Client: The target is the head-tail adaptor protein: MILPAQRRQARLAIHRLGASCTIKEPTGETVNGYGKKDGSESWSGVADEKVVRTYTRSSAPAQARLSGGRYRTESPVLVFRDDSAIEEGFRVEYPDGRVYEVDALTPYPSHLEGTTTVVN

The starting minibinder is: NMFKEHNEQFDEILEEYKDKMTPEDIKEFLSIDSGYVEVLEEFEKELKKSGGKKPTKKMEKLMKKSDKLDDKLFDLLDRVEERHNKKIEELENQ

The two are predicted to dock like this:
Amino acid sequence: MILPAQRRQARLAIHRLGASCTIKEPTGETVNGYGKKDGSESWSGVADEKVVRTYTRSSAPAQARLSGGRYRTESPVLVFRDDSAIEEGFRVEYPDGRVYEVDALTPYPSHLEGTTTVVN
Amino acid sequence: NMFKEHNEQFDEILEEYKDKMTPEDIKEFLSIDSGYVEVLEEFEKELKKSGGKKPTKKMEKLMKKSDKLDDKLFDLLDRVEERHNKKIEELENQ
């Protein structure tokens, strides 16, 4: 059982550390006027939420040292509120233009963590 | 315990934000704090009655009340931060 202060503490951390993101769900593929798929996907915004972007701690410093500090982990783990609208297969659009698709979502008592693939 | 964790967290928030707050903001912050303490008092009583195993319906109602206080707190902190950021922008444009 999670206690009120523990849930609040996690929510506050996400609120303070997160960026304001758009959560998007897939709505299908678009088709052109001939009924043929045009190669584009359709996504619909379902929520605006604070989302924290994190990288694996055990690998990030070593990768930075080997690459002279220029290499970054491609696929962050995203941290969501416990009541987030996020689901596996949804996308998270960051203010800096980065887009991540959530591959796997792991629930914890106070929050959710999603492994991702970089879309763009 | 729940009260210690709560008090430490609220002390840290106040210390971080107090220089950006008006007296009215501080009053609202303390009011939210008091509302949360009331929830924690009732939650602790219910926890003792239940033996601490499964959440009761009353505990779930208290958690929802706590969630509403979280919303009020975050709204207050956002307003304080937005006002501060606007002041900084105005100074940089002079």
């Amino acid at each position: 059982m999670i206690l009120p202060a523990q849930r609040r503490q996690a929510r506050l951390a996400i609120h303070r550390l997160g960026a304001s993101c758009t959560i998007k769900e897939p709505t299908g593929e678009t088709v052109n006027g001939y009924g043929k798929k045009d190669g584009s996907e359709s996504w619909s915004g379902v929520a605006d939420e604070k989302v924290v972007r994190t990288y694996t701690r055990s690998s990030a410093p070593a990768q930075a040292r080997l690459s002279g500090g220029r290499y970054r982990t491609e696929s962050p783990v995203l941290v969501f509120r416990d009541d987030s609208a996020i689901e596996e297969g949804f996308r998270v659009e960051y203010p800096d233009g980065r887009v991540y698709e959530v591959d796997a979502l792991t629930p914890y008592p106070s929050h959710l963590e999603g492994t991702t693939t970089v879309v763009n | 315990n729940m009260f210690k964790e709560h008090n430490e967290q609220f002390d840290e928030i106040l210390e971080e934000y107090k220089d950006k707050m008006t007296p009215e903001d501080i009053k609202e912050f303390l009011s939210i704090d008091s509302g949360y303490v009331e929830v924690l008092e009732e939650f602790e009583k219910e926890l003792k009655k239940s033996g601490g195993k499964k959440p009761t319906k009353k505990m779930e109602k208290l958690m929802k009340k706590s969630d509403k206080l979280d919303d009020k707190l975050f709204d207050l902190l956002d307003r304080v931060e937005e006002r501060h950021n606007k002041k900084i922008e105005e100074l940089e444009n002079q």

Consultant: All structures and effects on binding here come from computed models of the complex, not from measurements.

Client: Can you tell me whether changing the binder's glutamate 16 to tryptophan tends to improve or spoil binding?

Consultant: It is predicted to do neither, so the start remains our working design. Glu16, in helix 1, forms a salt bridge with target Arg16. Tryptophan instead rests against target Leu12 and Arg16, which may offset the lost bridge.

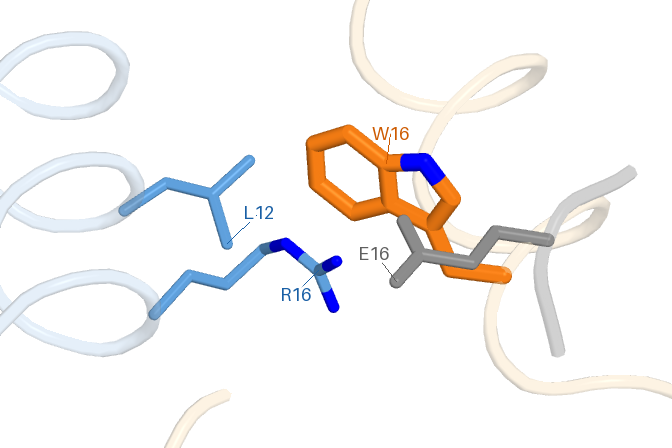
Glutamate 16 to tryptophan, with the old side chain gray, the new one orange, and target Leu12 and Arg16 blue. Dashes in these pictures mark polar contacts in a single prediction; the text counts only contacts that most of the models share.

Client: True or false: with proline 55 to leucine, the candidate no longer binds as well as the working design.

Consultant: False; predicted binding is about equal. Either loop residue touches target Met1, although with leucine, binder Leu40 loses contact with target Pro4. Proline stays.

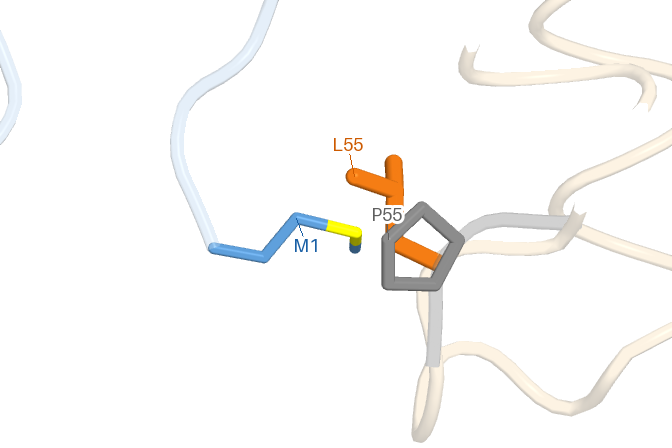
Proline 55 to leucine, beside target Met1.

Client: Rate glutamate 16 to phenylalanine as positive, negative or null for affinity.

Consultant: Negative, by prediction, so glutamate stays. The salt bridge to target Arg16 disappears, and the ring only grazes that residue. Since tryptophan also gives up the bridge, that loss alone doesn't explain the result.

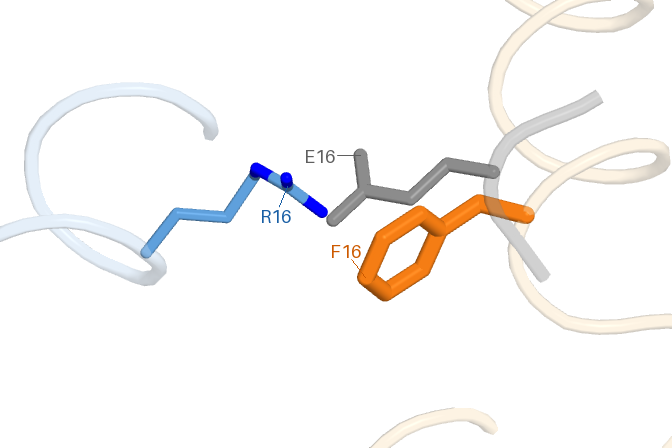
Glutamate 16 to phenylalanine, near target Arg16.

Client: What is the net effect on binding of glycine 52 to asparagine?

Consultant: No net effect is predicted, and glycine stays. This loop position only brushes target Met1, and asparagine finds no lasting contact, so little seems to be at stake.

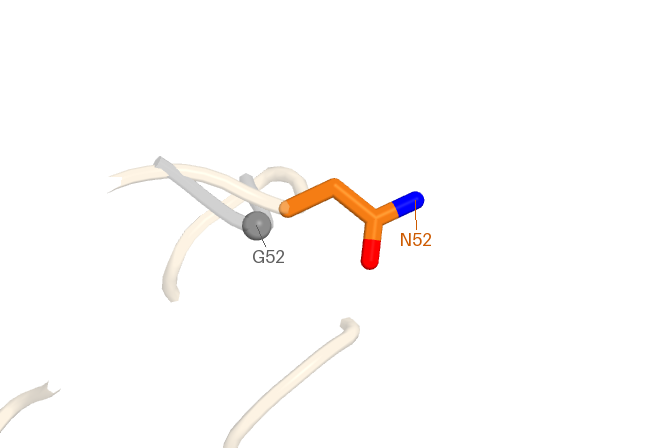
Glycine 52 to asparagine, with no target residue close enough to show.

Client: Does histidine 6 to aspartate, together with phenylalanine 43 to arginine, sacrifice binding strength?

Consultant: Yes, a great deal of predicted strength, so neither is kept. In the working design, His6 in helix 1 lies against target Arg8 and hydrogen-bonds to it, while Phe43 in helix 2 covers target Pro4. The candidate cannot be placed reliably on the target, and this pair alone doesn't show which change is responsible.

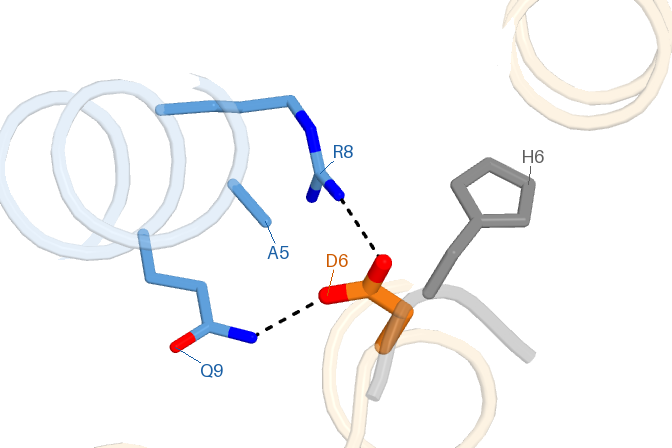
Histidine 6 to aspartate, with target Ala5, Arg8 and Gln9.

Client: Would you keep phenylalanine 74 to glutamine or drop it?

Consultant: Drop it; predicted binding suffers. From helix 3, the binder's ring nestles against target Arg11, Leu12 and His15. With glutamine, no dependable arrangement emerges, perhaps because a flexible, polar side chain cannot replace that flat hydrophobic surface.

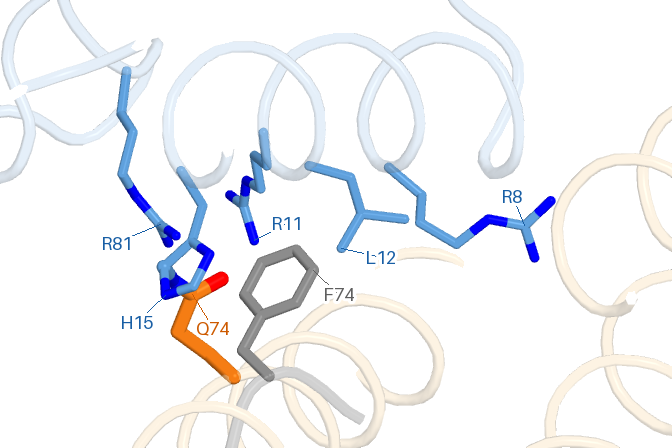
Phenylalanine 74 to glutamine, facing target Arg11, Leu12 and His15.

Client: Does aspartate 67 to glycine, with aspartate 70 to asparagine, tend to improve or spoil binding?

Consultant: It spoils predicted binding badly, so both aspartates stay. In binder helix 3, Asp67 forms salt bridges with target Arg7 and Arg11, while Asp70 pairs with Arg11 and leans on Arg8. The candidate's placement is uncertain. Losing negative charge beside these arginines probably hurts, and glycine may also loosen the helix.

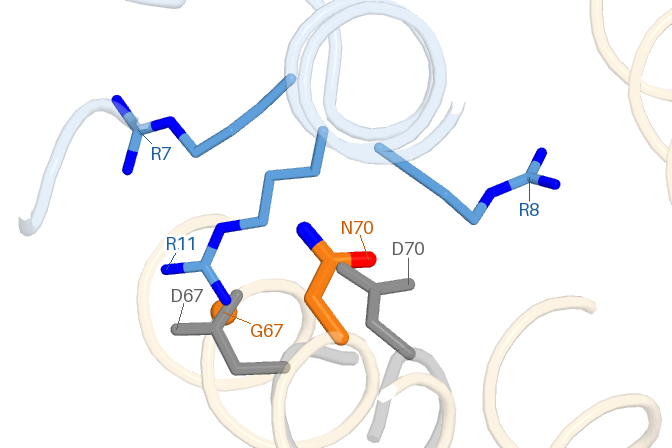
Aspartate 67 to glycine and aspartate 70 to asparagine, opposite target Arg7, Arg8 and Arg11.

Client: True or false: with histidine 6 to aspartate alone, binding falls below that of the working design.

Consultant: False; it is expected to bind just as well, and histidine stays. A salt bridge to target Arg8 replaces the hydrogen bond and packing there. This suggests that the earlier pair's loss comes from arginine at binder position 43, or from the combination.

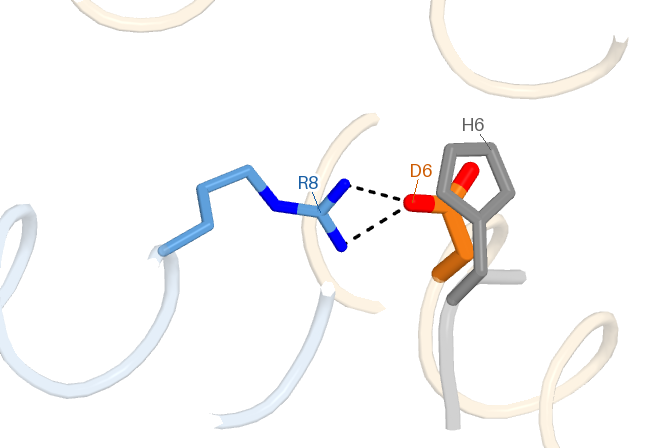
Histidine 6 to aspartate, beside target Arg8.

Client: How do you rate glutamate 5 to methionine plus glutamine 9 to glutamate for affinity?

Consultant: Strongly positive in the predictions, and this becomes the working design. Both sit in binder helix 1. Glu5 hardly reaches target Ala5 and Gln6, whereas methionine settles against them. Binder position 9 trades a hydrogen bond to target Arg8 for a salt bridge and still touches target Gln9. Added packing and charge pairing could both help, but their shares are unknown.

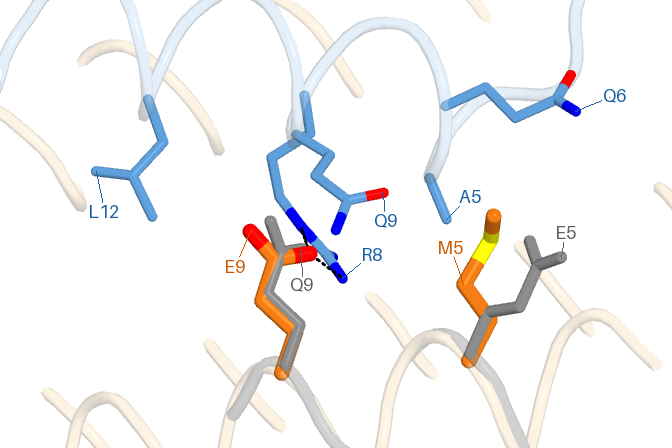
Glutamate 5 to methionine and glutamine 9 to glutamate, with target Ala5, Gln6, Arg8 and Gln9.

Client: What is the net effect of changing leucine 73 to lysine in that design?

Consultant: A net loss in computed binding, so leucine stays. This helix 3 residue only skims target Arg8, and lysine brings a positive charge close to it, probably causing repulsion. Binder Phe10 also loses its contact with Arg8, although binder Glu9 gains packing against target Arg8 and Leu12.

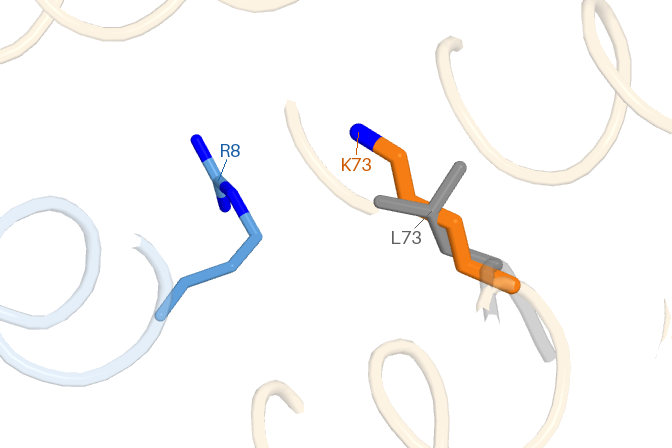
Leucine 73 to lysine, near target Arg8.

Client: Does phenylalanine 74 to glutamine sacrifice strength in the current working design?

Consultant: Yes, and this time the predicted loss is large. The ring that meets target Arg11, Leu12 and His15 is gone, and again the binder has no trustworthy placement. The helix 1 gains apparently cannot compensate, so phenylalanine stays.

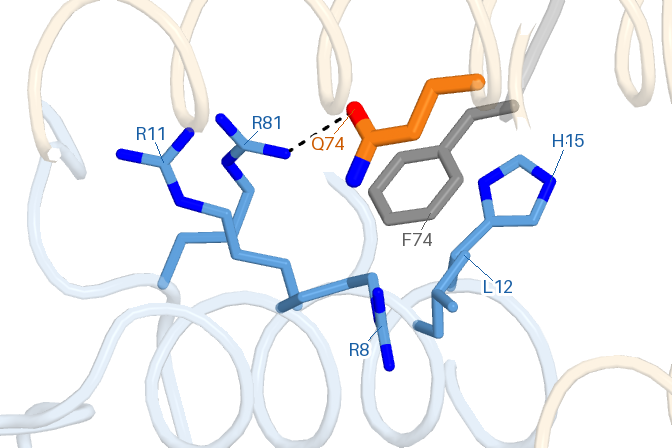
Phenylalanine 74 to glutamine, with target Arg11, Leu12 and His15.

Client: Would you keep or drop leucine 40 to tyrosine?

Consultant: Keep it; modelled binding improves, making this the working design. Leucine, in helix 2, touches target Pro4. Tyrosine retains that contact, reaches target Ala5 and hydrogen-bonds to target Arg8, so a ring with a polar tip seems to suit the spot. Binder Met2 also gains contact with Pro4 and Ala5, while binder Met63 loses target Leu3 and Arg7.

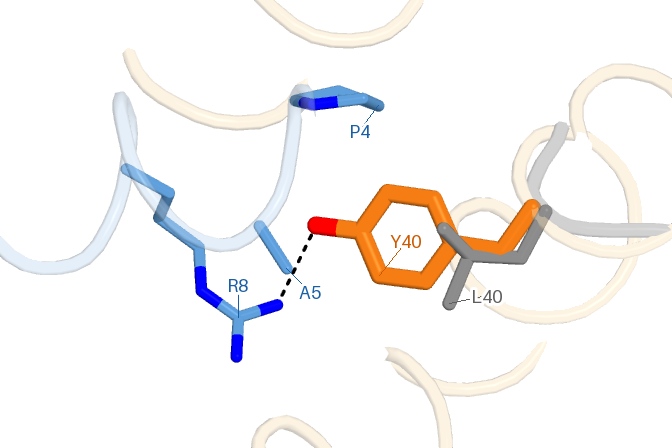
Leucine 40 to tyrosine, beside target Pro4, Ala5 and Arg8.

Client: Can you tell me whether phenylalanine 43 to tryptophan, with aspartate 67 to serine, improves or spoils binding?

Consultant: The pair improves predicted binding, and both carry forward. The larger ring extends from target Pro4 to Met1 and Leu3. Serine gives up the salt bridges to target Arg7 and Arg11 but hydrogen-bonds to Arg11. Elsewhere, binder Met63 gains packing and a backbone hydrogen bond with Arg7, and binder Asp71 forms a salt bridge with target Arg81. These gains may outweigh the lost bridges, though neither change can be credited alone.

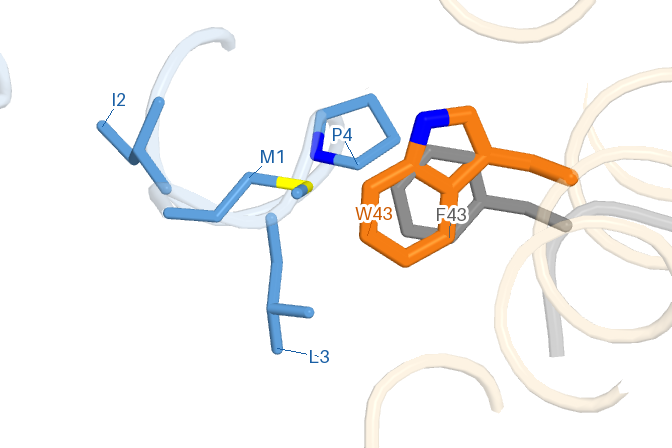
Phenylalanine 43 to tryptophan, with target Met1, Ile2, Leu3 and Pro4.

Client: True or false: with glutamate 16 to lysine and proline 55 to tyrosine, the candidate binds less well.

Consultant: False; computed binding is about level, and neither is adopted. Lysine replaces the salt bridge to target Arg16 with a like charge. Tyrosine keeps the loop's contact with target Met1, while binder Leu47 and Met59 lose theirs. The contacts don't explain why this is tolerated.

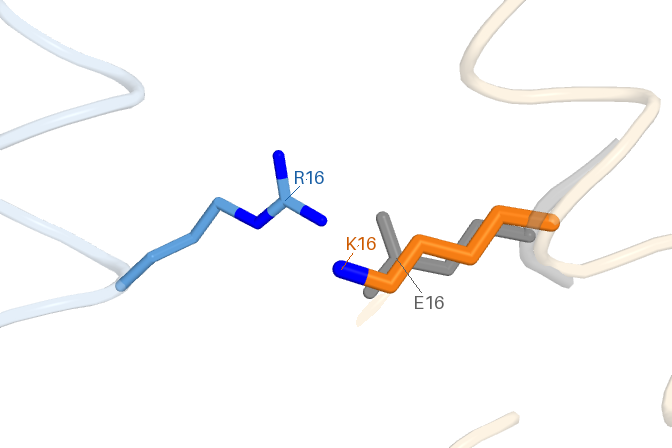
Glutamate 16 to lysine, near target Arg16.

Client: Rate isoleucine 13 to phenylalanine plus phenylalanine 74 to tryptophan as positive, negative or null.

Consultant: Strongly negative for predicted affinity, so neither is kept. Binder position 13, in helix 1, loses its hold on target Leu12. Tryptophan still meets target Leu12 and His15 but no longer Arg11, and binder Leu47 leaves target Met1. The bulkier side chains may fit poorly around Leu12, singly or together.

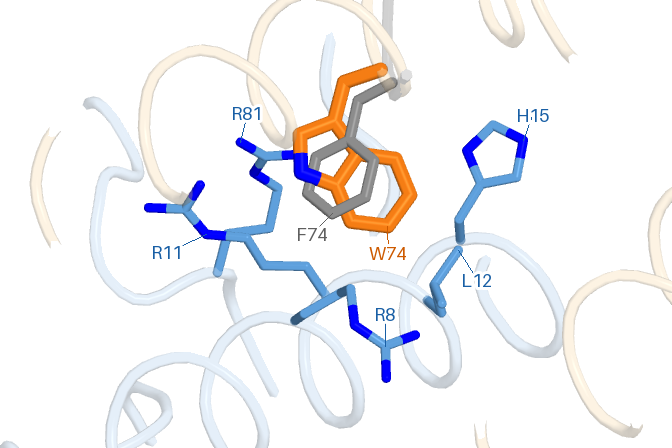
Phenylalanine 74 to tryptophan, with the old binder laid onto the new pose beside target Arg11, Leu12 and His15.

Client: What is the net effect of tyrosine 40 to arginine?

Consultant: A net loss in expected binding, so tyrosine stays. Its contacts with target Pro4, Ala5 and Arg8 vanish with nothing stable in their place, and binder Met2 loses target Leu3, Pro4 and Ala5. A positive charge probably suits neither the nonpolar patch nor nearby Arg8.

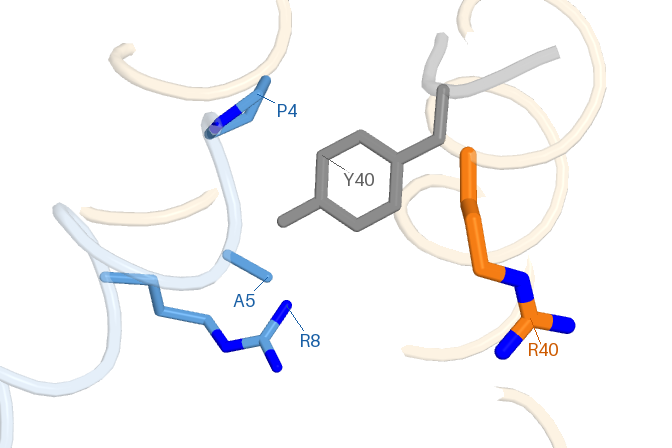
Tyrosine 40 to arginine, with target Pro4, Ala5 and Arg8.

Client: Does methionine 5 to glutamate, with methionine 63 to aspartate, sacrifice strength?

Consultant: Yes, predicted strength falls, and both methionines stay. Binder position 5 lets go of target Ala5 and Gln6. In helix 3, aspartate forms a salt bridge with target Arg7 but forfeits the backbone hydrogen bond to it and the packing against Pro4 and Arg7. Binder Trp43 also loses target Leu3. The new bridge seems too little compensation.

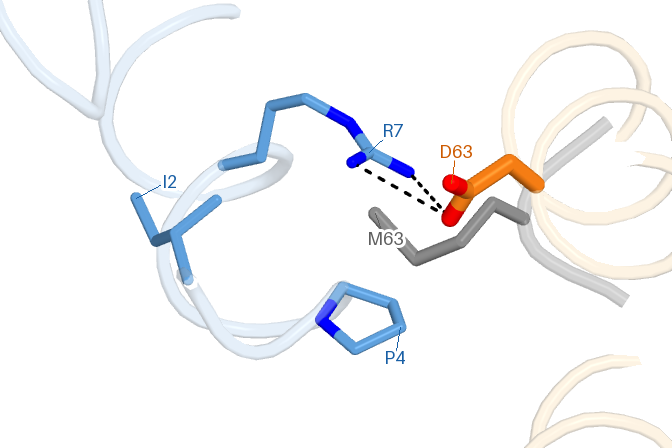
Methionine 63 to aspartate, near target Ile2, Pro4 and Arg7.

Client: Would you keep or drop glutamate 9 to tryptophan with glutamate 16 to glutamine?

Consultant: Drop it; modelled binding suffers. Tryptophan lies against target Arg8, Gln9 and Leu12 but loses the Arg8 salt bridge, and glutamine reduces the bridge with target Arg16 to a hydrogen bond. Binder Met5, His6 and Ile13 lose packing against target Gln6, Arg8 and Leu12, respectively. The bulky ring may displace its neighbours, but the two changes aren't separated.

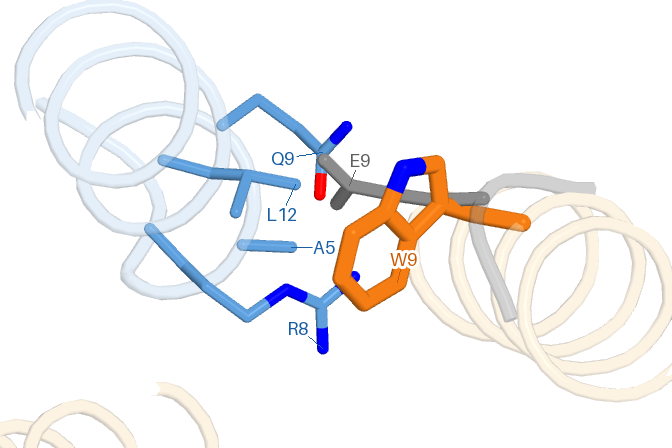
Glutamate 9 to tryptophan, with target Ala5, Arg8, Gln9 and Leu12.

Client: Which design comes out best overall?

Consultant: The one combining glutamate 5 to methionine, glutamine 9 to glutamate, leucine 40 to tyrosine, phenylalanine 43 to tryptophan and aspartate 67 to serine. Its interface is confidently modelled, and its predicted binding is far better than the start's.

Its sequence is: NMFKMHNEEFDEILEEYKDKMTPEDIKEFLSIDSGYVEVYEEWEKELKKSGGKKPTKKMEKLMKKSSKLDDKLFDLLDRVEERHNKKIEELENQ

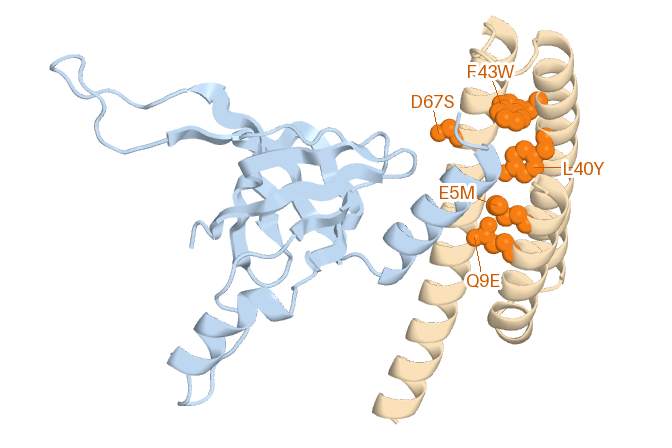
The whole final complex, with the target pale blue, the binder pale orange and the side chains that differ from the start as orange spheres.

Client: So what does this target want from a binder?

Consultant: The predictions favor nonpolar cover for the target's N-terminal residues and acidic or hydrogen-bonding partners for its arginines. Binder Met5, Tyr40 and Trp43 provide that cover, supported by Met2 and Met63. Binder His6, Glu9 and Tyr40 engage target Arg8, while binder Ser67 and Asp70 meet target Arg11. Of the adopted changes, only Tyr40 shows its benefit in isolation. Around target Leu12, the models favor binder Ile13 and Phe74 at their present sizes.

They disfavor positive charge at binder positions 40 and 73, probably also 43, and glutamine at 74. The same goes for removing both acids at 67 and 70, or exchanging both methionines at 5 and 63 for acids. Binder positions 16, 52 and 55 tolerate some changes, though not phenylalanine at 16, and show no predicted gain.